Mutating a nanobody against an SsgA family protein

The target is an SsgA family sporulation/cell division regulator from Actinomycetota.

Target sequence: MPTIVTTEMNLKLVLTAERSVTVLALFDYAAHEPFSVRATFRTSEGDVNWVFARDLLAEGLRKPVGDGDIAVWPSKNASGDIFCLSLSSPSGQALMEAPREQIEEFLMRTYTVVPAGSESGMIDIDGLIDRLLSDGGPATL

Starting nanobody, numbered sequentially like the target: QVQLVESGGALVQPGGSLRLSCAASGFASDSGLARWYRQAPGKEREWVAGMTDEQSLTSYEDSVKGRFTISRDDARNTVYLQMNSLKPEDTAVYYCNVITPELYWGQGTQVTVSS

Modelled complex:
């Protein structure tokens, strides 16, 4: 049974109302980090990494949600149903459009591995205690 | 040229109501996700409400749900926030935002709720 879910997607990075470019993105989910999704955006200048709450992405399929530097919402473009992501940082902001179906399929696979509401059960409490006793304190976690 | 202008902020008593307006010029306010944010003194800006241009899907931060309503008038190119049952903790500068390729913010409007 896989403990990691990975998919690649072509995203549309919107530059202006009339200009966009394709960005390859890798979405990863690990069962031992059950609340989080990592996206790696491949750019000509290297990889850019972002971490999302899994539930934020799932909610963004149904309604607009924002969380600090991240906003996600459902929409449509000429290609059909899309999932919009707006990412902001001190150096700039990016508006991206993902195929809705691919986001849905990725999230469905993650919820098959770790169902909603079961995330806390994936955290190894005994292992955490052993690390605290070995490493001399809670500051290491 | 391109701007968002918030208005409607005022001093009100607890339990009162206000309607904030966010007028867009130089672009269509329905060209992206419309949002209201607020920032209390010494705190980080927090999301309050959002609305898509399609099907007018809305969402609200839990503390304002049932009290605040986001809406849009496309003919006036304006986004609104109706605020009812106001509480002292709603005191903040309220900002309007529309996410487009150029990401637009207004200057903010002050709402003060005190007895």
């Amino acid at each position: 049974m896989p403990t990691i879910v990975t998919t690649e997607m072509n995203l549309k990075l919107v530059l202006t109302a009339e200009r966009s470019v394709t960005v390859l993105a890798l979405f990863d989910y690990a069962a031992h980090e059950p609340f989080s999704v990592r996206a790696t955006f491949r750019t000509s200048e290297g990889d850019v990494n972002w971490v999302f709450a899994r539930d934020l992405l799932a909610e963004g399929l149904r309604k607009p949600v924002g969380d600090g530097d991240i906003a996600v919402w459902p929409s449509k473009n000429a290609s059909g149903d899309i999932f919009c992501l707006s990412l902001s940082s001190p150096s700039g902001q990016a508006l991206m459009e993902a195929p809705r179906e691919q986001i849905e399929e990725f999230l469905m696979r993650t919820y098959t591995v770790v169902p909603a509401g079961s995330e806390s059960g994936m955290i190894d409490i005994d292992g955490l205690i052993d690390r605290l006793l070995s490493d001399g304190g809670p500051a290491t976690l | 040229q391109v701007q968002l202008v918030e208005s409607g902020g005022a001093l009100v008593q607890p339990g009162g109501s206000l309607r904030l307006s966010c007028a867009a010029s130089g672009f269509a306010s329905d060209s992206g996700l419309a949002r209201w944010y607020r920032q209390a003194p010494g705190k980080e800006r927090e999301w309050v409400a959002g609305m898509t241009d399609e099907q007018s899907l809305t969402s609200y931060e839990d503390s304002v749900k049932g009290r605040f309503t986001i809406s849009r008038d496309d003919a006036r190119n304006t986004v609104y926030l109706q605020m009812n049952s106001l509480k002292p903790e709603d005191t903040a500068v309220y900002y309007c935002n529309v996410i487009t390729p150029e990401l637009y913010w207004g200057q903010g409007t002050q709402v003060t709720v005190s007895s």

However plausible they seem, all structures and binding effects here are computed, not measured.

Give me a call on mutating the binder's glutamate 54 to aspartate and leucine 103 to serine: keep, cut, or indifferent? Cut; predicted binding worsens. In the starting design, our reference, Glu54 hydrogen-bonds to the backbone of target Lys76, and Leu103 rests against target Gln93. Both replacements are shorter and may fall short of these partners, but the variant cannot be placed reliably.

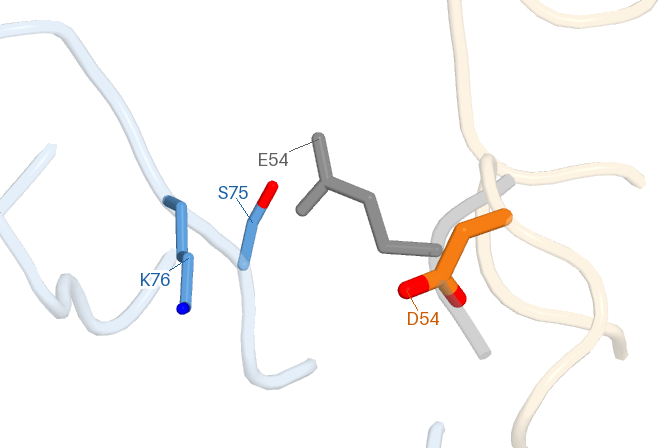
Glutamate 54 to aspartate, overlaid on the reference pose near Ser75 and Lys76, with the old side chain gray, the new one orange and target residues blue. Each close-up shows one of several predicted models, with close polar atoms joined by dashes; the text goes by what most predictions agree on, which may be fewer bonds.

Do glycine 50 to proline and threonine 52 to lysine improve binding? No, they are a predicted regression. In the reference, Gly50 grazes target Pro64, while Thr52 sits against target Pro64 and Trp73. The variant's position is uncertain; proline could strain the backbone, or a long, charged lysine could suit those rings poorly.

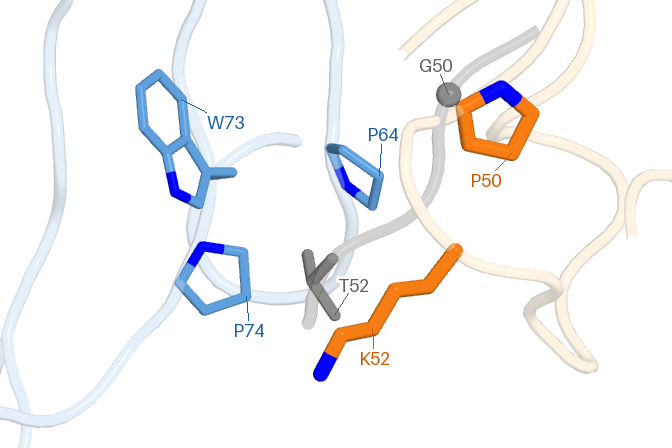
Threonine 52 to lysine and glycine 50 to proline, overlaid on the reference pose near target Pro64, Trp73 and Pro74.

Does a variant with arginine 35 to asparagine, threonine 52 to arginine and isoleucine 99 to valine show enhanced affinity? No, computed affinity is diminished. Arg35 only brushes target Ala71, but Thr52 and Ile99 both contact target Trp73, with Ile99 also meeting target Ser86. Disturbing two contacts with that ring may be costly, though no dependable model of the complex emerges.

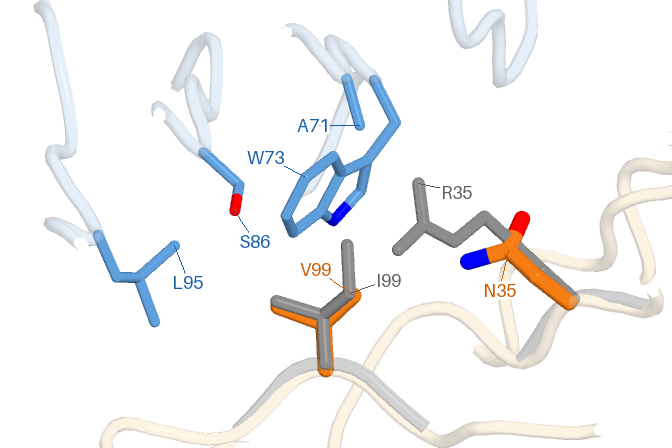
Isoleucine 99 to valine and arginine 35 to asparagine, overlaid on the reference pose near target Ala71, Trp73, Ser86 and Leu95.

With threonine 58 to glutamine, isoleucine 99 to glutamine and leucine 103 to lysine, does the binder gain or lose affinity? It is predicted to lose affinity. Thr58 lightly touches target Lys63 and Pro64. The other mutations put polar groups where hydrocarbon met target Trp73, Ser86 and Gln93, a possible cause, but the new contacts are unresolved.

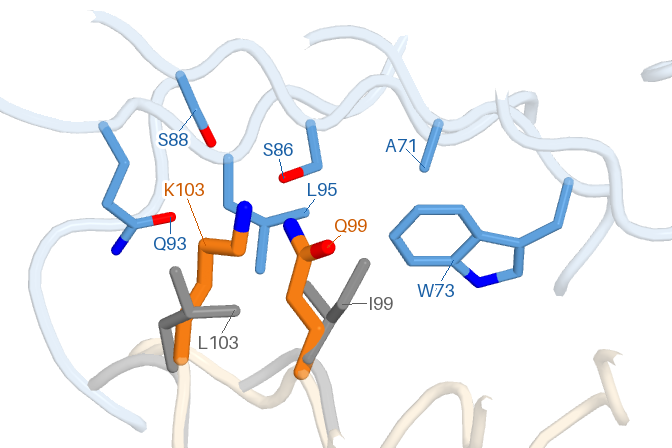
Isoleucine 99 to glutamine and leucine 103 to lysine, overlaid on the reference pose near target Trp73, Ser86 and Gln93.

Is leucine 103 to histidine a gain, a loss, or neutral for binding? A predicted gain. In the binder's CDR3 loop, histidine preserves leucine's contact with target Gln93 and adds a hydrogen bond to target Ser86. Its ring can both pack and hydrogen-bond, which probably suits this polar patch. This variant becomes the reference.

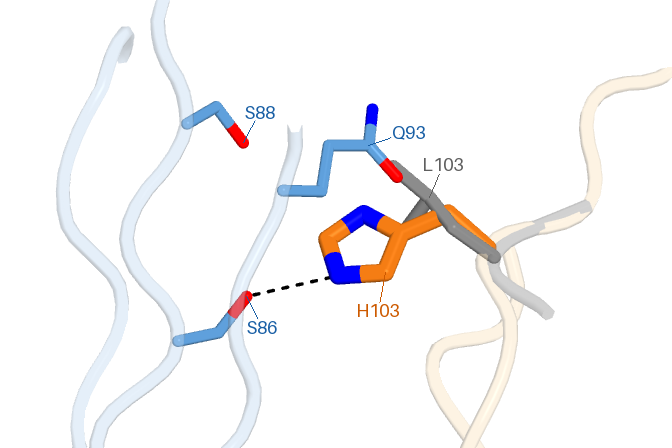
Leucine 103 to histidine, near target Ser86, Ser88 and Gln93.

Do glycine 32 to serine, leucine 57 to tyrosine and histidine 103 to methionine make the binder stickier? Yes, far stickier in the prediction. Tyr57 retains leucine's contact with target Pro74 and adds a hydrogen bond to target Arg100, plausibly through its hydroxyl. Ser32 skims target Trp73, where glycine had no steady contact. Met103 gives up the bond to target Ser86 and bonds to target Gln93 through its backbone.

Elsewhere, binder Ser31 gains hydrogen bonds to target Trp73 and Glu97, and binder Glu54 meets target Ser75, while binder Pro101 leaves target Thr16. No single mutation can be credited, and all three enter the reference.

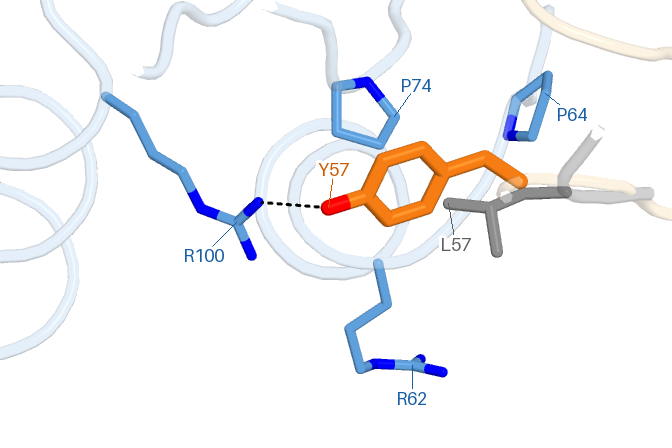
Leucine 57 to tyrosine, near target Arg62, Pro64, Pro74 and Arg100.

What is your call on aspartate 30 to leucine with glycine 50 to methionine: keep, cut, or indifferent? Cut; predicted binding worsens sharply. In the reference, Asp30 makes a backbone hydrogen bond to target Ser75, and Gly50 just reaches target Pro64. Methionine may crowd that spot, or leucine may unsettle the CDR1 loop; the variant's placement is too doubtful to tell.

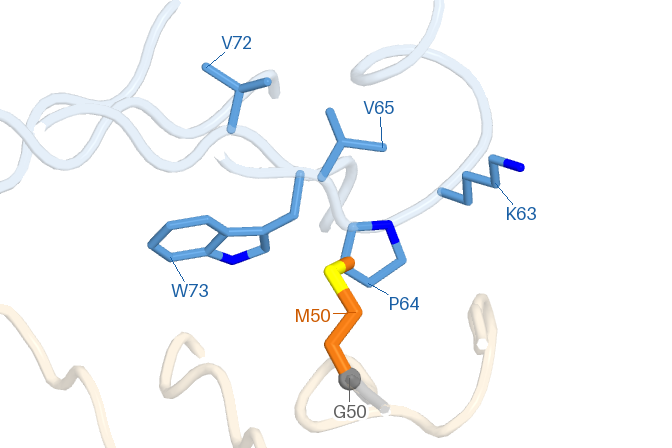
Glycine 50 to methionine, overlaid on the reference pose near target Lys63, Pro64 and Trp73.

Do serine 29 to tyrosine, aspartate 53 to leucine and glutamate 102 to glycine represent an improvement? Yes, a predicted improvement. Ser29 had no steady partner, whereas Tyr29 lies against target Val14, Ala17 and Leu95 and hydrogen-bonds to target Glu97. A ring tipped with a hydroxyl seems well matched to this greasy patch with an acidic edge.

Leu53 forfeits aspartate's hydrogen bond to target Ser75, but binder Ser31 picks one up. Gly102 replaces glutamate's faint touch on target Gln93 with a backbone hydrogen bond, as binder Pro101 loses its own bond there and regains target Thr16. The three mutations join the reference, their individual effects unknown.

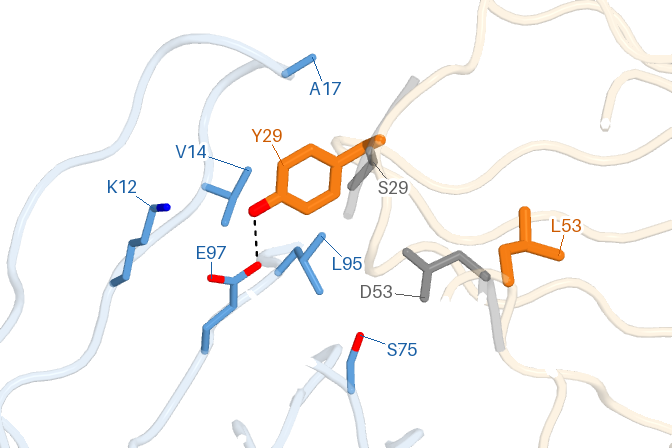
Serine 29 to tyrosine and aspartate 53 to leucine, near target Val14, Ala17, Ser75, Leu95 and Glu97.

Does isoleucine 99 to tyrosine enhance affinity over the reference? No, computed affinity is greatly diminished. Ile99 fits against target Trp73 and Ser86, whereas the tyrosine variant finds no trustworthy binding position. Since this mutation stands alone, the loss is its own, and the site probably needs isoleucine's particular size and shape.

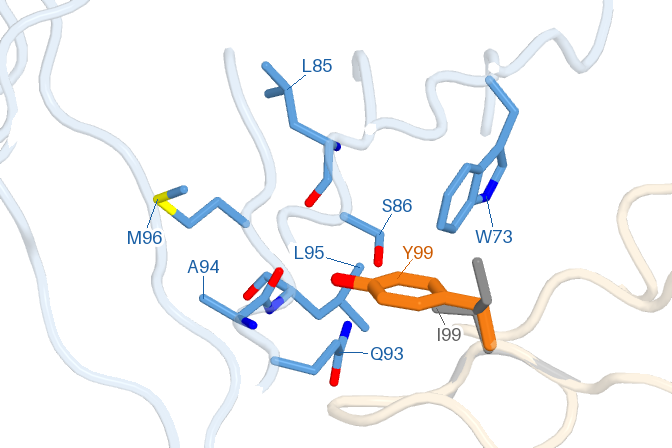
Isoleucine 99 to tyrosine, overlaid on the reference pose near target Trp73, Ser86, Gln93 and Leu95.

Does the binder gain or lose affinity with threonine 52 to asparagine and isoleucine 99 to arginine? It is predicted to lose a great deal. Both original residues lean on target Trp73, and an amide and a bulky cation are probably poor substitutes for their compact, branched side chains. The complex is again unresolved, and either mutation could be responsible.

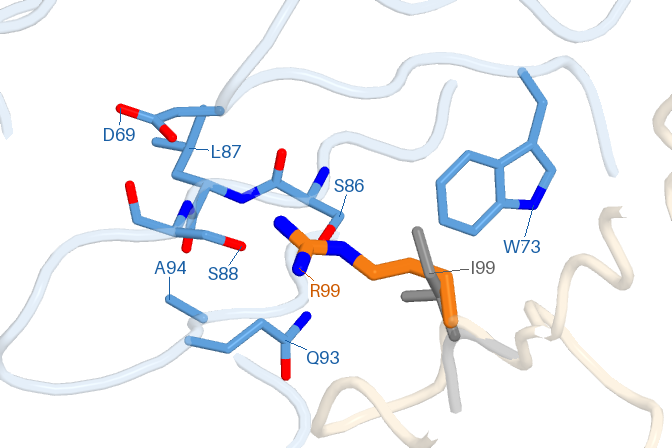
Isoleucine 99 to arginine, overlaid on the reference pose near target Asp69, Trp73, Ser86 and Gln93.

Would you label aspartate 30 to asparagine a gain, a loss, or neutral? Neutral, by prediction. Either residue makes only glancing contact with target Ser75, suggesting that the charge matters little. Binder Glu54 gains contact with target Lys76 to no evident benefit, and the reference stays.

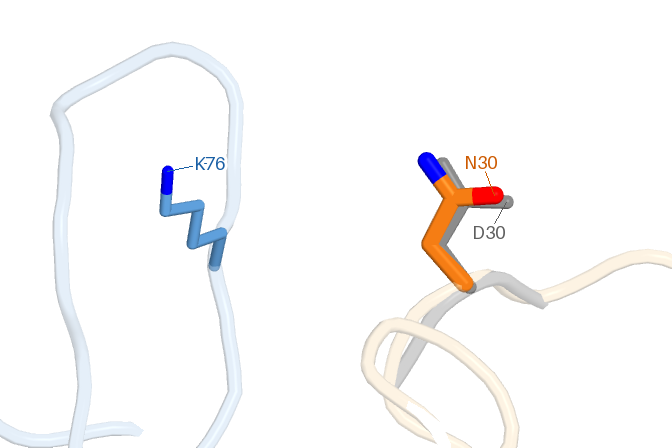
Aspartate 30 to asparagine, near target Lys76.

Do aspartate 30 to serine and alanine 34 to methionine make the binder stickier? Yes, it is predicted to be stickier. Position 30 shifts its light touch from target Ser75 to Lys76, and position 34 has no steady target contact before or after, so their own contacts do not explain the gain. The loops may settle differently: binder Glu54, Gln55 and Pro101 gain contacts with target Lys76, Ser75 and Leu15, respectively, while binder Met103 stops packing against target Gln93. Both mutations enter the reference.

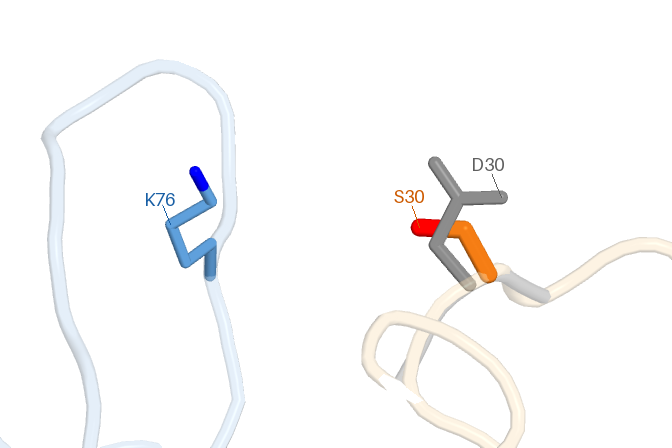
Aspartate 30 to serine, near target Lys76.

Keep, cut, or indifferent for tyrosine 29 to valine, serine 31 to lysine and proline 101 to methionine? Cut; predicted binding worsens greatly. Tyr29 and Pro101 cover the target patch around Val14 and Leu95, while Ser31 hydrogen-bonds to target Trp73, Ser75 and Lys76. Valine lacks tyrosine's reach, lysine is much longer than serine, and methionine lacks proline's rigidity. Any could matter, and the variant yields no credible arrangement to inspect.

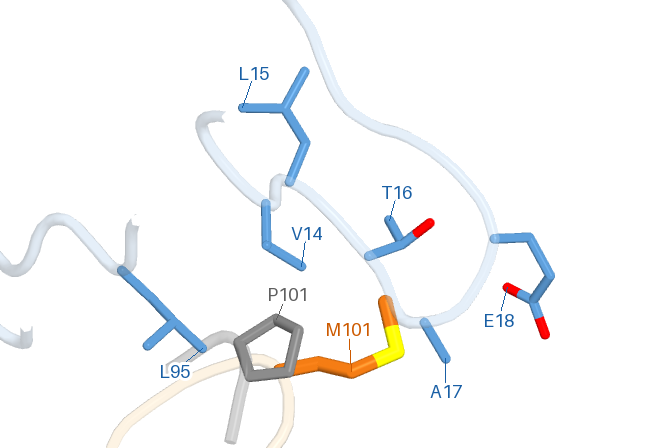
Proline 101 to methionine, overlaid on the reference pose near target Val14, Leu15, Thr16 and Leu95.

Does arginine 35 to leucine represent an improvement in binding? No, a predicted regression. Arginine's marginal contact with target Ala71 disappears, and binder Gln55 leaves target Ser75, although binder Thr100 gains a backbone hydrogen bond to target Gln93. These small shifts do not clearly explain the loss.

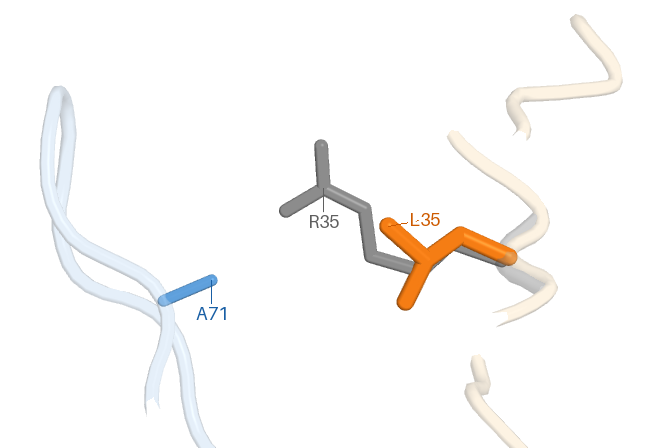
Arginine 35 to leucine, near target Ala71.

Does arginine 35 to glutamate show enhanced affinity? No, computed affinity is comparable, and the reference stays. The same contacts with target Ala71 and Ser75 vanish as with leucine, so their loss alone is unlikely to explain that regression. Position 35 may simply prefer a long, polar side chain of either charge.

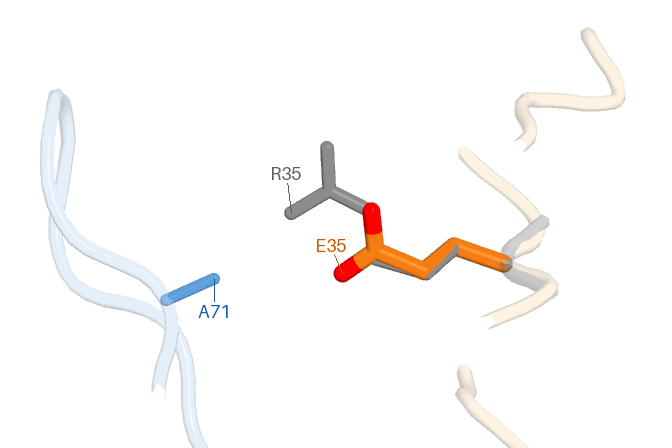
Arginine 35 to glutamate, near target Ala71.

The best design overall is this reference, carrying Tyr29, Ser30, Ser32, Met34, Leu53, Tyr57, Gly102 and Met103. It is predicted to bind far better than the start, and its interface is modelled with confidence.

Final sequence: QVQLVESGGALVQPGGSLRLSCAASGFAYSSSLMRWYRQAPGKEREWVAGMTLEQSYTSYEDSVKGRFTISRDDARNTVYLQMNSLKPEDTAVYYCNVITPGMYWGQGTQVTVSS

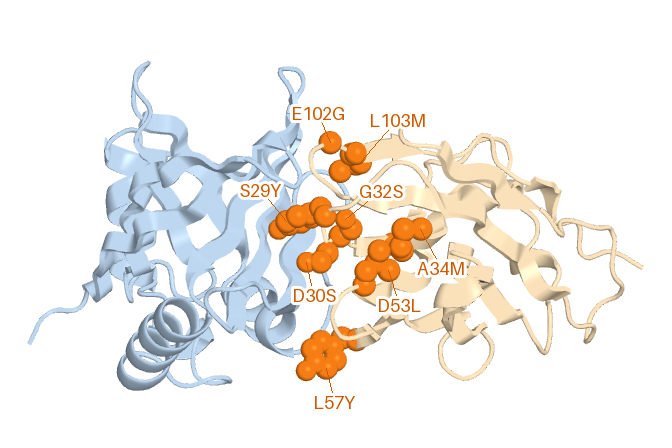
The final complex, with the target pale blue, the binder pale orange and side chains that differ from the start as orange spheres.

The predictions favor compact binder side chains around target Trp73: Leu33 and Thr52, which also meet target Pro64, and Ile99. They favor covering target Val14 and Leu95 with the rings of Tyr29 and Pro101. Hydroxyl-bearing residues suit the polar edges, with Tyr29 bonding to target Glu97, Ser31 to target Ser75 and Lys76, and Ser59 to the target Pro64 backbone. Tyr57 covers target Pro74, and Gly102 holds target Gln93 through its backbone. Most of these preferences rest on modelled contacts and grouped mutations.

The clearest things to avoid are tyrosine at binder position 99 and leucine at 35, each unfavorable alone. Replacing Gly50 or Thr52 also fares poorly, though only in combinations. Positions 30 and 35 allow more freedom, and the predictions favor keeping both polar.